# Notebook: a helical minibinder against TrbN

The surface covered here is a patch of helix and loop on TrbN, a conjugal transfer protein from Acidithiobacillus. It is mostly greasy, with exposed tryptophans, leucines and a proline, and it is edged by two basic residues, an arginine and a lysine. The binder is an 87-residue bundle of short helices.

Target sequence: MMPVSLPITPVHRLCVAAAAARYHEPVWLLYGILATEGTRPGQIVRDGNGSYDMGPMGINSIWLPALSLLGITRAEVLDDGCQNVAIGAWILARKLQGHQLPQSAFTHPRAFWRHVGDYNSATPHWNHQYRQRVDLAAQRQYFVALGGH

Starting binder, the first parent sequence: MAEEILREAIEELREEDYRAIKDPADREAFEGDPDWEEIYELIMEHDDLEAAVRAFLEESIELLEAGPRDEEREALIARLRELLERL

Predicted structure:
């Protein structure tokens, strides 16, 4: 019985699958973002302007005031890996909504990947860098899962 | 008005993002973090706009006070407190 390697992530795989299903996003995209961010629940990465990114999906602290209005606490964003992924997938859906649907990855890949880059930055330099990193990370996880070379 | 105050606050925070960019080429290419627009829209959808803007300002100030403190950061905090008082 040859097992297929599952993507490695600091978040329970069922939580990633649930987030993808809830927001109609490809599971491979969420794993690509998770691998690109490379952080764990409870981890903070500080930015130069005093803001910081929280947890596995790299959710920026600028979202906290808006999330608080929805009843979501900082502790839920930072320390709960499953909640973090759900919130990150929700933010991603907002970036993709209105212009590209997840199925657009196959029919309109340039627009789709631009909006994936918007998860990180609309600045062209950083957008291009991020989308390439996510794309490569997603391919590597798929490659590993198939036992690739 | 709460909407005007929110717009002013977000513009101040957006400018802080720009100021923090060290690489001149990146700074010149920077067109703002689109998350600010999404945050603005979420707050504007709130039934009690004044309460939502107040909460946004208070949380933003708290986050800034928890971070690095320099002369420019203190000026930003003071500006946001001034906006909060006008609300």
């Amino acid at each position: 019985m040859m097992p297929v390697s599952l993507p490695i992530t600091p978040v329970h795989r069922l939580c990633v699958a649930a987030a993808a299903a809830r927001y109609h996003e490809p599971v491979w995209l969420l794993y690509g973002i998770l691998a690109t961010e490379g952080t764990r629940p409870g981890q903070i990465v500080r930015d130069g302007n005093g803001s910081y990114d929280m947890g596995p999906m790299g959710i920026n602290s600028i979202w906290l005031p808006a999330l608080s209005l929805l009843g979501i606490t900082r502790a839920e964003v930072l320390d709960d890996g499953c909640q973090n992924v759900a919130i990150g997938a929700w933010i991603l859906a907002r970036k993709l909504q209105g212009h590209q649907l997840p199925q657009s990855a196959f029919t309109h890949p340039r627009a789709f990947w631009r909006h994936v880059g918007d998860y990180n930055s609309a600045t062209p330099h950083w957008n291009h860098q991020y989308r390439q990193r996510v794309d490569l990370a997603a391919q590597r996880q798929y490659f590993v899962a198939l036992g690739g070379h | 008005m709460a909407e005007e105050i929110l717009r002013e606050a977000i513009e101040e925070l957006r400018e802080e993002d720009y100021r923090a960019i060290k690489d001149p080429a990146d700074r010149e290419a920077f067109e703002g973090d689109p998350d600010w627009e999404e945050i603005y829209e979420l707050i504007m959808e709130h039934d009690d706009l004044e309460a939502a803007v107040r909460a946004f300002l208070e949380e933003s100030i708290e986050l800034l006070e928890a971070g690095p403190r320099d002369e420019e950061r203190e000026a930003l905090i003071a500006r946001l407190r001034e906006l909060l008082e006008r609300l």

Both the complexes and the verdicts below were computed by a structure prediction model; nothing was measured in an assay, and real binding remains unknown.

In the starting model, the binder's third helix did most of the work. D35 met the target's I62 and W63 and formed a salt bridge with K95, while E38 paired with R94. I39 packed against I62 and W63, and L42 against W90 and R94. On the fourth helix, A52 sat on the target's L69, F56 and E59 on P65, and L63 on Y52 and S61. At the edge, A20 and R73 met N49.

Each variant was compared with the current parent sequence and replaced it only if predicted to bind better.

## A29I with I43F

This variant combined two swaps, A to I at position 29 and I to F at position 43. It should bind the target less avidly than the parent sequence, which was kept. A29, on the binder's second helix, had only grazed the target's T123 and P124, while I43, on the third, packed against L69. Neither new side chain was placed with confidence. Both are larger than what they replaced, so crowding is a possible reason, but the pair cannot be separated.

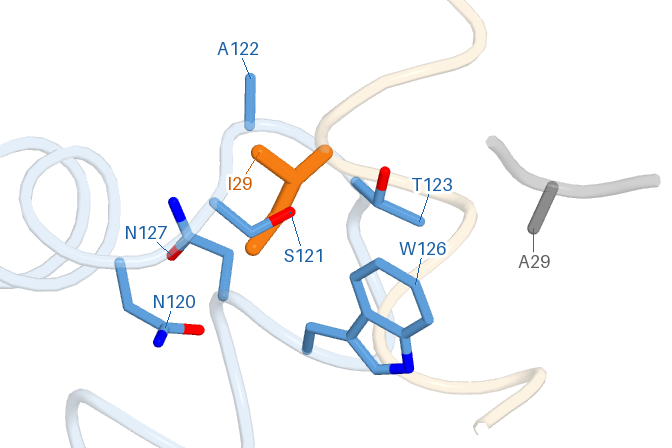
A29I on the binder, with the old side chain gray, the new one orange and the target's N120, S121, A122, T123, W126 and N127 blue. These views use one predicted model apiece and draw its polar contacts as dashes; only those that persist from model to model count as bonds in the text.

## D35P

The swap was D to P at position 35, on the binder's third helix. Log entry: binder likely looser than the parent sequence, which stayed in place. The aspartate had packed on the target's I62 and W63, hydrogen-bonded to W63 and paired with K95. Proline has no charge to offer that lysine, which probably accounts for some of the loss. The model gave no dependable position for it.

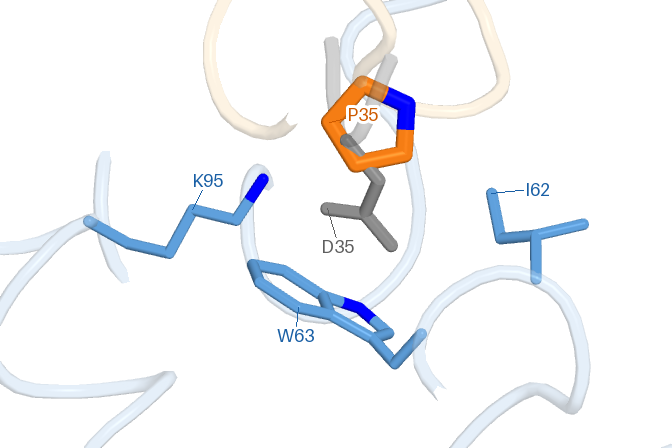
D35P on the binder, with the target's I62, W63 and K95.

## D33F with W36M

Here D became F at position 33 and W became M at position 36. In simulations of the complex, the variant was predicted to bind less favorably than the parent sequence, so neither swap was carried forward. D33, in the loop before the third helix, had only a marginal contact with the target's I62; W36, just inside the helix, packed on that same residue. Neither replacement settled into a clear pose. Losing the broad tryptophan ring may have mattered, but the two swaps came together and the blame cannot be divided.

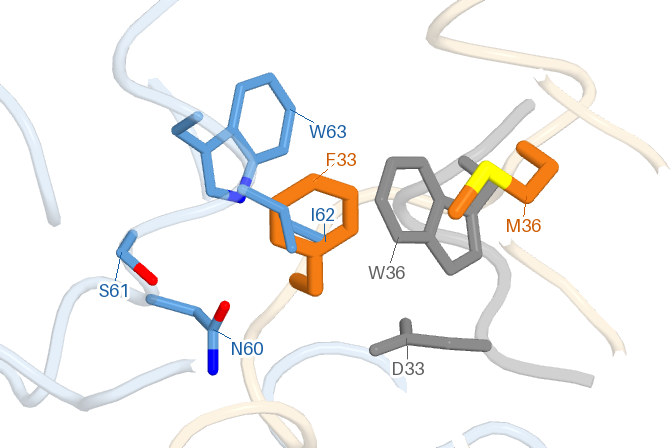
D33F and W36M on the binder, with the target's N60, S61, I62 and W63.

## F56L

The swap was F to L at position 56, on the binder's fourth helix. Carrying it, the binder was predicted to bind worse than the parent sequence, which was retained. The phenylalanine had rested on the target's P65, whereas the leucine's placement was uncertain. Aromatic rings often pack well against proline, and leucine has no ring, a plausible reason for the drop.

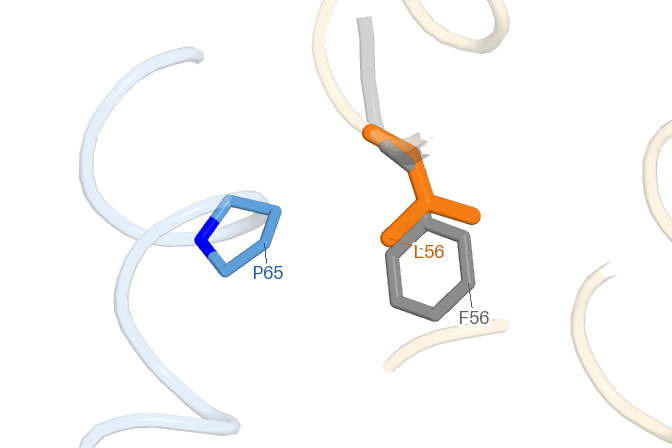
F56L on the binder, with the target's P65.

## A20L with P34G

This variant paired A to L at position 20 with P to G at position 34. Following these swaps, the binder was predicted to bind the target more strongly, and the double variant became the new parent sequence. On the first helix, L20 kept the contact with the target's N49 that A20 had made. At the start of the third helix, P34 had packed on A122, while G34 had only a slight contact with K95. L63 also lost its packing on Y52. The listed contacts do not explain the gain, and neither swap can be credited alone.

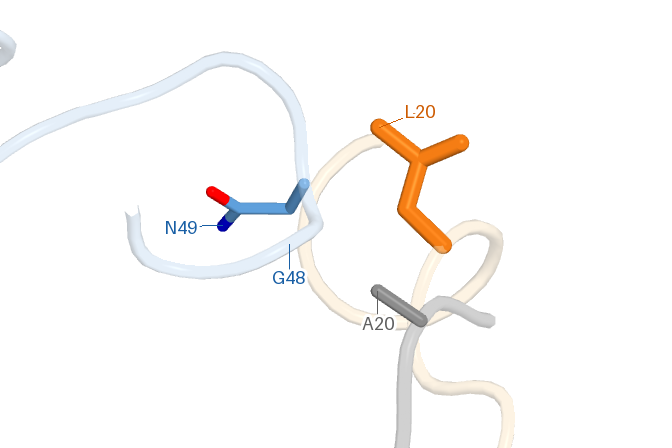
A20L on the binder, with the target's G48 and N49.

## D35N with I39V

Two swaps on the third helix were joined: D to N at position 35 and I to V at position 39. Predicted binding to the target was severely impaired, and the parent sequence stood. D35 had packed on the target's I62 and W63 and paired with K95; I39 had packed on the same I62 and W63. Neither new residue was confidently placed. Asparagine is close to aspartate in size but uncharged, so the lost salt bridge is a likely contributor, alongside the trimmed isoleucine.

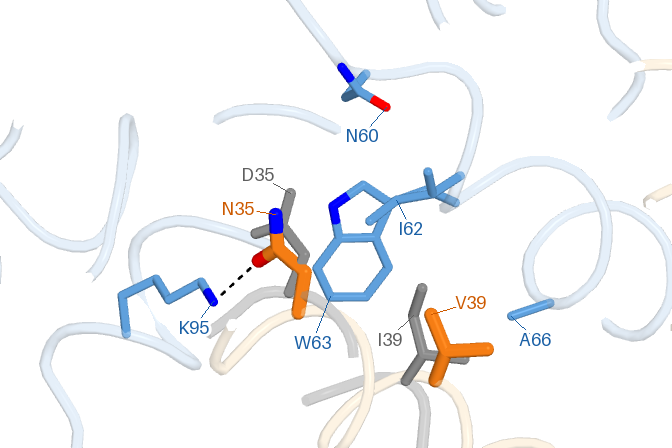
D35N and I39V on the binder, with the target's N60, I62, W63, A66 and K95.

## W36F

The swap was W to F at position 36, this time alone. The variant should bind the target less avidly than the parent sequence, so tryptophan was kept. F36 still packed on the target's I62, as W36 had. Nearby, the binder's L42 exchanged a contact with A66 for one with R94, and L63 regained Y52. Phenylalanine is aromatic but smaller, so reduced coverage of I62 may be the cost; the contact list alone does not show it.

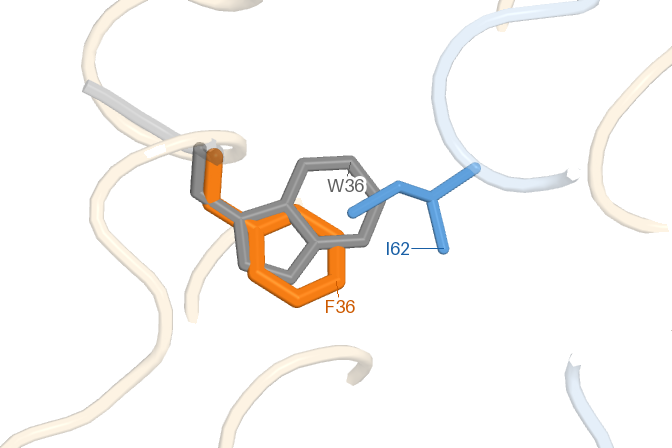
W36F on the binder, with the target's I62.

## A52F

The swap was A to F at position 52, on the binder's fourth helix. Log entry: binder likely much looser than the parent sequence, which was unchanged. The alanine had sat against the target's L69, and the model found no reliable place for the phenylalanine. The most economical inference is size: a large ring where a methyl group had fitted.

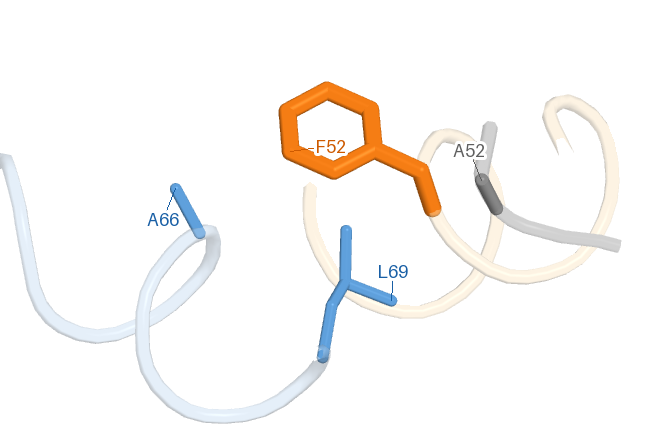
A52F on the binder, with the target's A66 and L69.

## E45K

The swap was E to K at position 45, toward the end of the third helix. In simulations of the complex, this variant was predicted to bind less favorably than the parent sequence, and glutamate was kept. E45 had been only loosely in touch with the target's R94; K45 held no lasting contact, although the binder's L42 gained packing on R94. Lysine and arginine are both positive, so repulsion in place of attraction is a reasonable explanation.

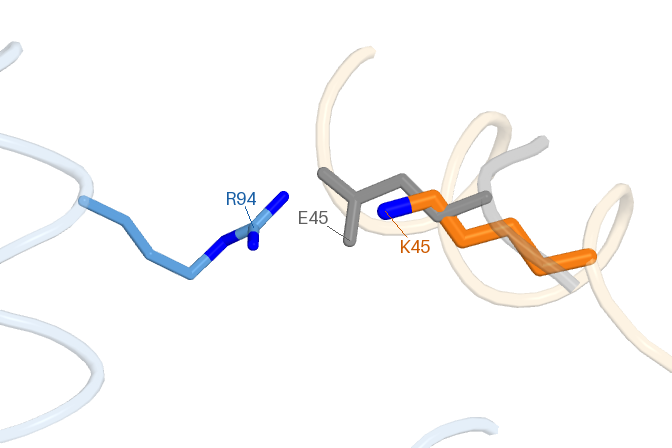
E45K on the binder, with the target's R94.

## I39A

The swap was I to A at position 39, in the middle of the third helix. Carrying it, the binder was predicted to bind far worse than the parent sequence, which remained. I39 had packed on the target's I62 and W63, and A39 had no trustworthy pose. Alanine is much smaller, so the likely loss is greasy contact with those two residues.

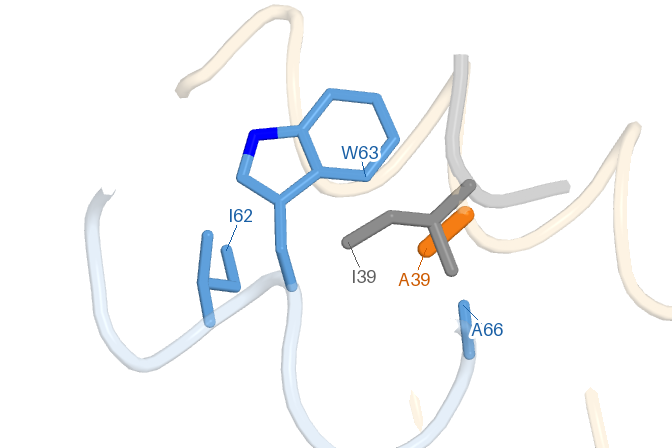
I39A on the binder, with the target's I62, W63 and A66.

## G32A

The swap was G to A at position 32, in the loop leading to the third helix. Following it, the binder was predicted to bind the target much more weakly, and glycine stayed. G32 had made only a faint contact with the target's T123, and A32 was not confidently positioned. So little contact cannot explain so large a drop. Glycine's unusual backbone freedom may be needed in this loop, but that is a guess.

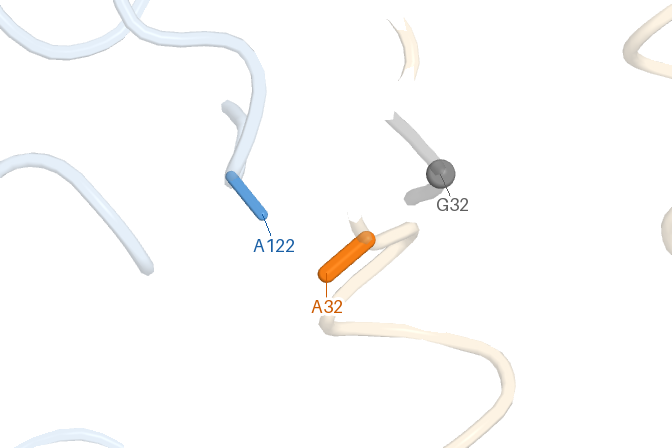
G32A on the binder, with the target's A122.

## I39V

The swap was I to V at position 39, now without a partner. Predicted binding to the target was impaired, and the parent sequence kept its isoleucine. I39 had packed on the target's I62 and W63, whereas V39 was left without a clear placement. Valine is only one carbon shorter, and its predicted loss was smaller than alanine's, which fits a site that rewards greasy bulk.

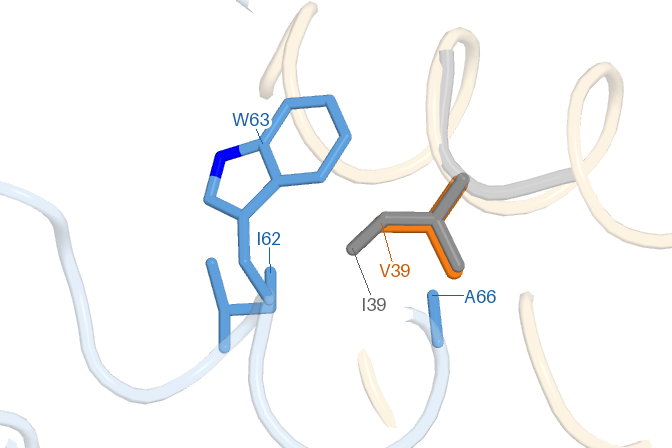
I39V on the binder, with the target's I62, W63 and A66.

## A52M

The swap was A to M at position 52. The variant should bind the target far less avidly than the parent sequence, so alanine was kept. A52 had packed on the target's L69; the methionine, like the phenylalanine tried here before, had no settled pose. Methionine is flexible and greasy, yet it did no better, which again points to limited room.

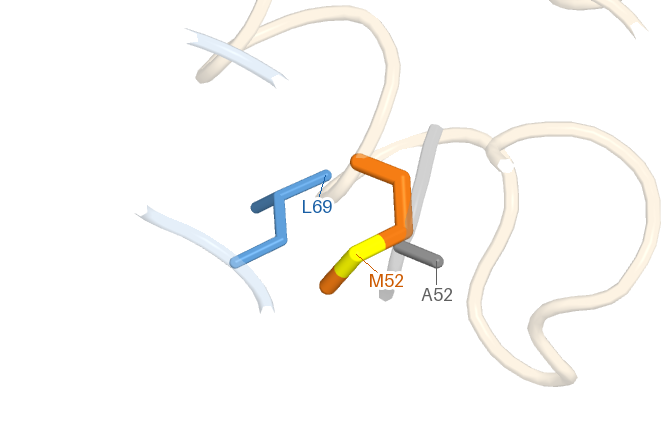
A52M on the binder, with the target's L69.

## D26E with L63I

This variant combined D to E at position 26, on the second helix, with L to I at position 63, on the fourth. Log entry: binder likely looser than the parent sequence, which was not replaced. E26 kept D26's packing on the target's W126 and added a hydrogen bond to it. I63 exchanged L63's contact with P65 for S61 and L64. The binder's E59 gained L64, while P68 lost G50. The altered packing around position 63 may have outweighed the new hydrogen bond, but the swaps were not tested apart.

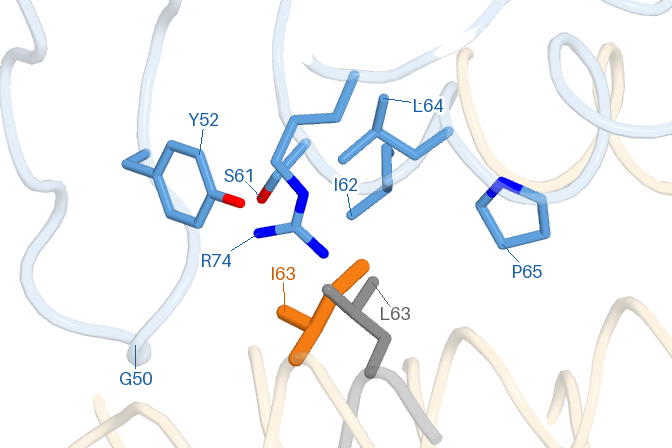
L63I on the binder, with the target's G50, Y52, S61, I62, L64, P65 and R74.

## E38D

The swap was E to D at position 38, on the third helix. In simulations of the complex, this variant was predicted to bind more favorably than the parent sequence and took its place. E38 had packed on the target's W63 and R94, with a salt bridge to R94. D38 kept W63 but paired with K95 instead, and the binder's D26 gained a hydrogen bond to W126. Aspartate keeps the charge on a shorter side chain, which may suit pairing with the lysine better.

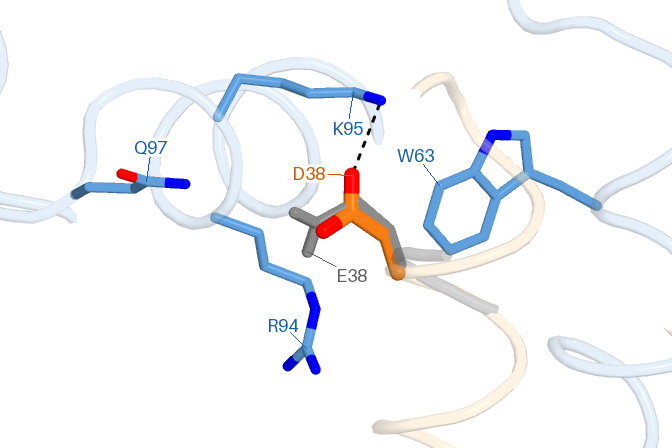
E38D on the binder, with the target's W63, R94, K95 and Q97.

## D35Y

The swap was D to Y at position 35. Carrying it, the binder was predicted to bind far worse than the parent sequence, which was kept. D35 had packed on the target's I62 and W63, hydrogen-bonded to W63 and paired with K95. The model could not place Y35 with confidence. Tyrosine is bulky and normally uncharged, so it could not replace the salt bridge.

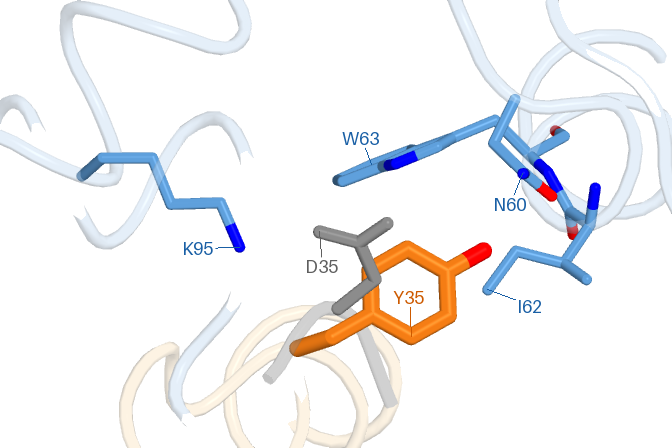
D35Y on the binder, with the target's N60, I62, W63 and K95.

## L63D

The swap was L to D at position 63, on the fourth helix. Following it, the binder was predicted to bind the target more weakly, and leucine stayed. L63 had packed on the target's S61 and P65; D63 touched S61, L64 and P65 only lightly, though the binder's I43 gained packing on L69. A charged side chain is a poor match for proline and leucine, which probably explains the loss.

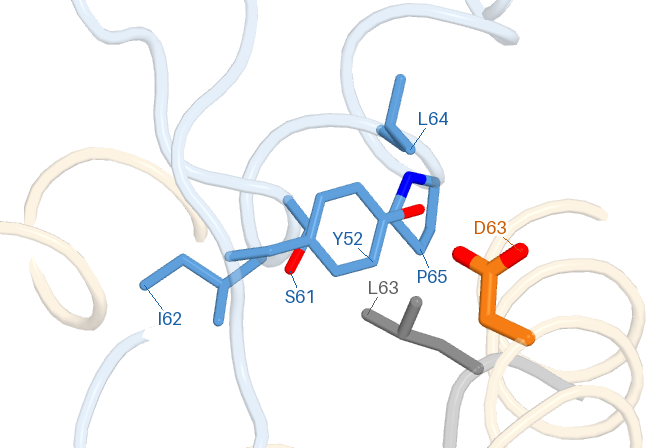
L63D on the binder, with the target's Y52, S61, I62, L64 and P65.

## D35I with E59D

Here D became I at position 35 and E became D at position 59. Predicted binding to the target was severely impaired, so the parent sequence carried on. I35 still packed on the target's I62 and W63, but the hydrogen bond to W63 and the salt bridge with K95 were gone. On the fourth helix, D59 packed on P65 just as E59 had. The lost polar contacts at position 35 are the likelier cause, though the pair was not separated.

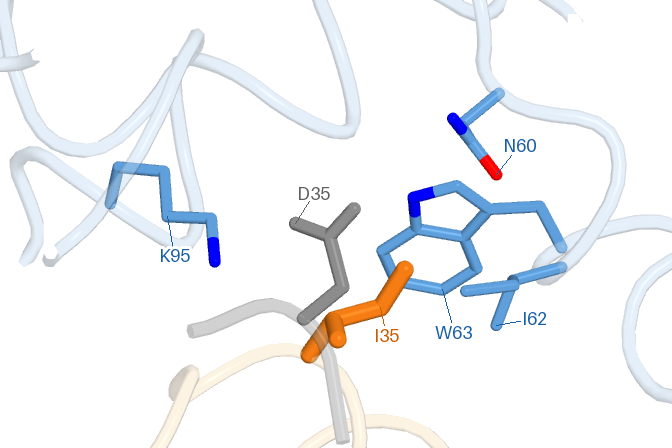
D35I on the binder, with the target's N60, I62, W63 and K95.

## L42F

The swap was L to F at position 42, on the third helix. The variant should bind the target far more avidly than the parent sequence, and it became the new one. L42 had packed on the target's A66 and W90. F42 kept both and added L69, L70 and R94, while the binder's S60 gained P65. A larger, aromatic side chain seems to cover this greasy patch more fully.

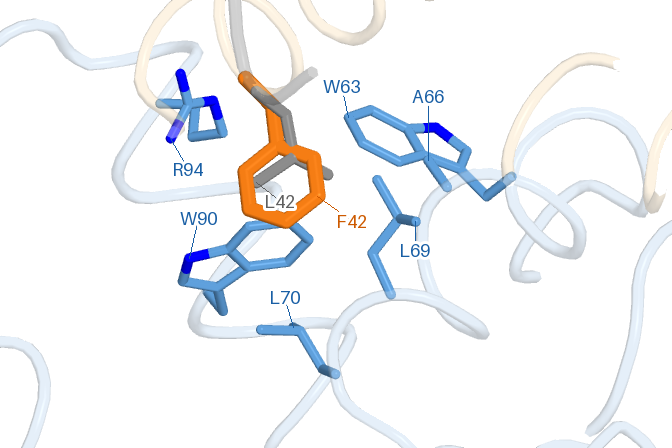
L42F on the binder, with the target's W63, A66, L69, L70, W90 and R94.

## The best design

The L42F variant was the best overall, predicted to bind far better than the starting binder. It carried A20L, P34G, E38D and L42F.

Final sequence: MAEEILREAIEELREEDYRLIKDPADREAFEGDGDWEDIYEFIMEHDDLEAAVRAFLEESIELLEAGPRDEEREALIARLRELLERL

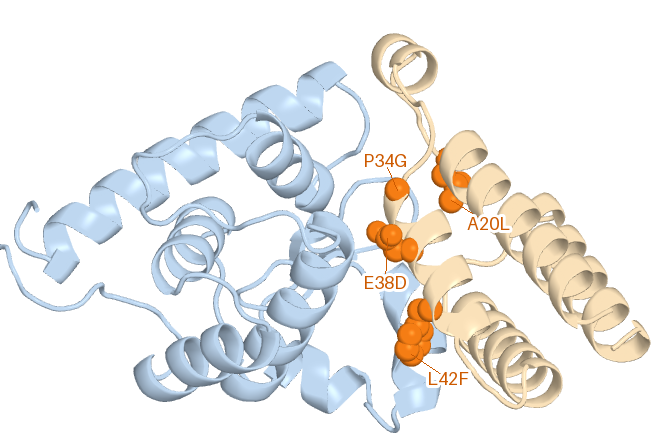
The whole final complex, with the target pale blue, the binder pale orange and the side chains that differ from the start as orange spheres.

## What this target wants from a binder

The predictions favor a third helix that is greasy where it meets the target's I62, W63, A66, L69, L70 and W90, and acidic where it meets K95 and R94.

Position 35 should stay aspartate: proline and tyrosine each lowered predicted binding alone, and asparagine and isoleucine did so in company. The isoleucine case suggests that packing on I62 and W63 is not enough without the charge. Aspartate was also favored over glutamate at position 38, and at position 45 a negative charge was favored over lysine.

Position 39 wants isoleucine's full bulk, since valine was predicted worse and alanine far worse. Position 36 favors tryptophan over phenylalanine, and position 42 strongly favors phenylalanine over leucine.

On the fourth helix, position 52 should stay small, and position 56 favors an aromatic ring against P65. Position 63 favors leucine over aspartate; isoleucine there is in doubt, having been tried only beside D26E. In the loop, glycine at position 32 is best left alone, though the contacts do not say why.

L20 and G34 are worth keeping together, because their separate effects are unknown. Above all, the predictions favor avoiding three things: removing the negative charge that faces K95, placing a positive one near R94, and forcing bulk in at position 52.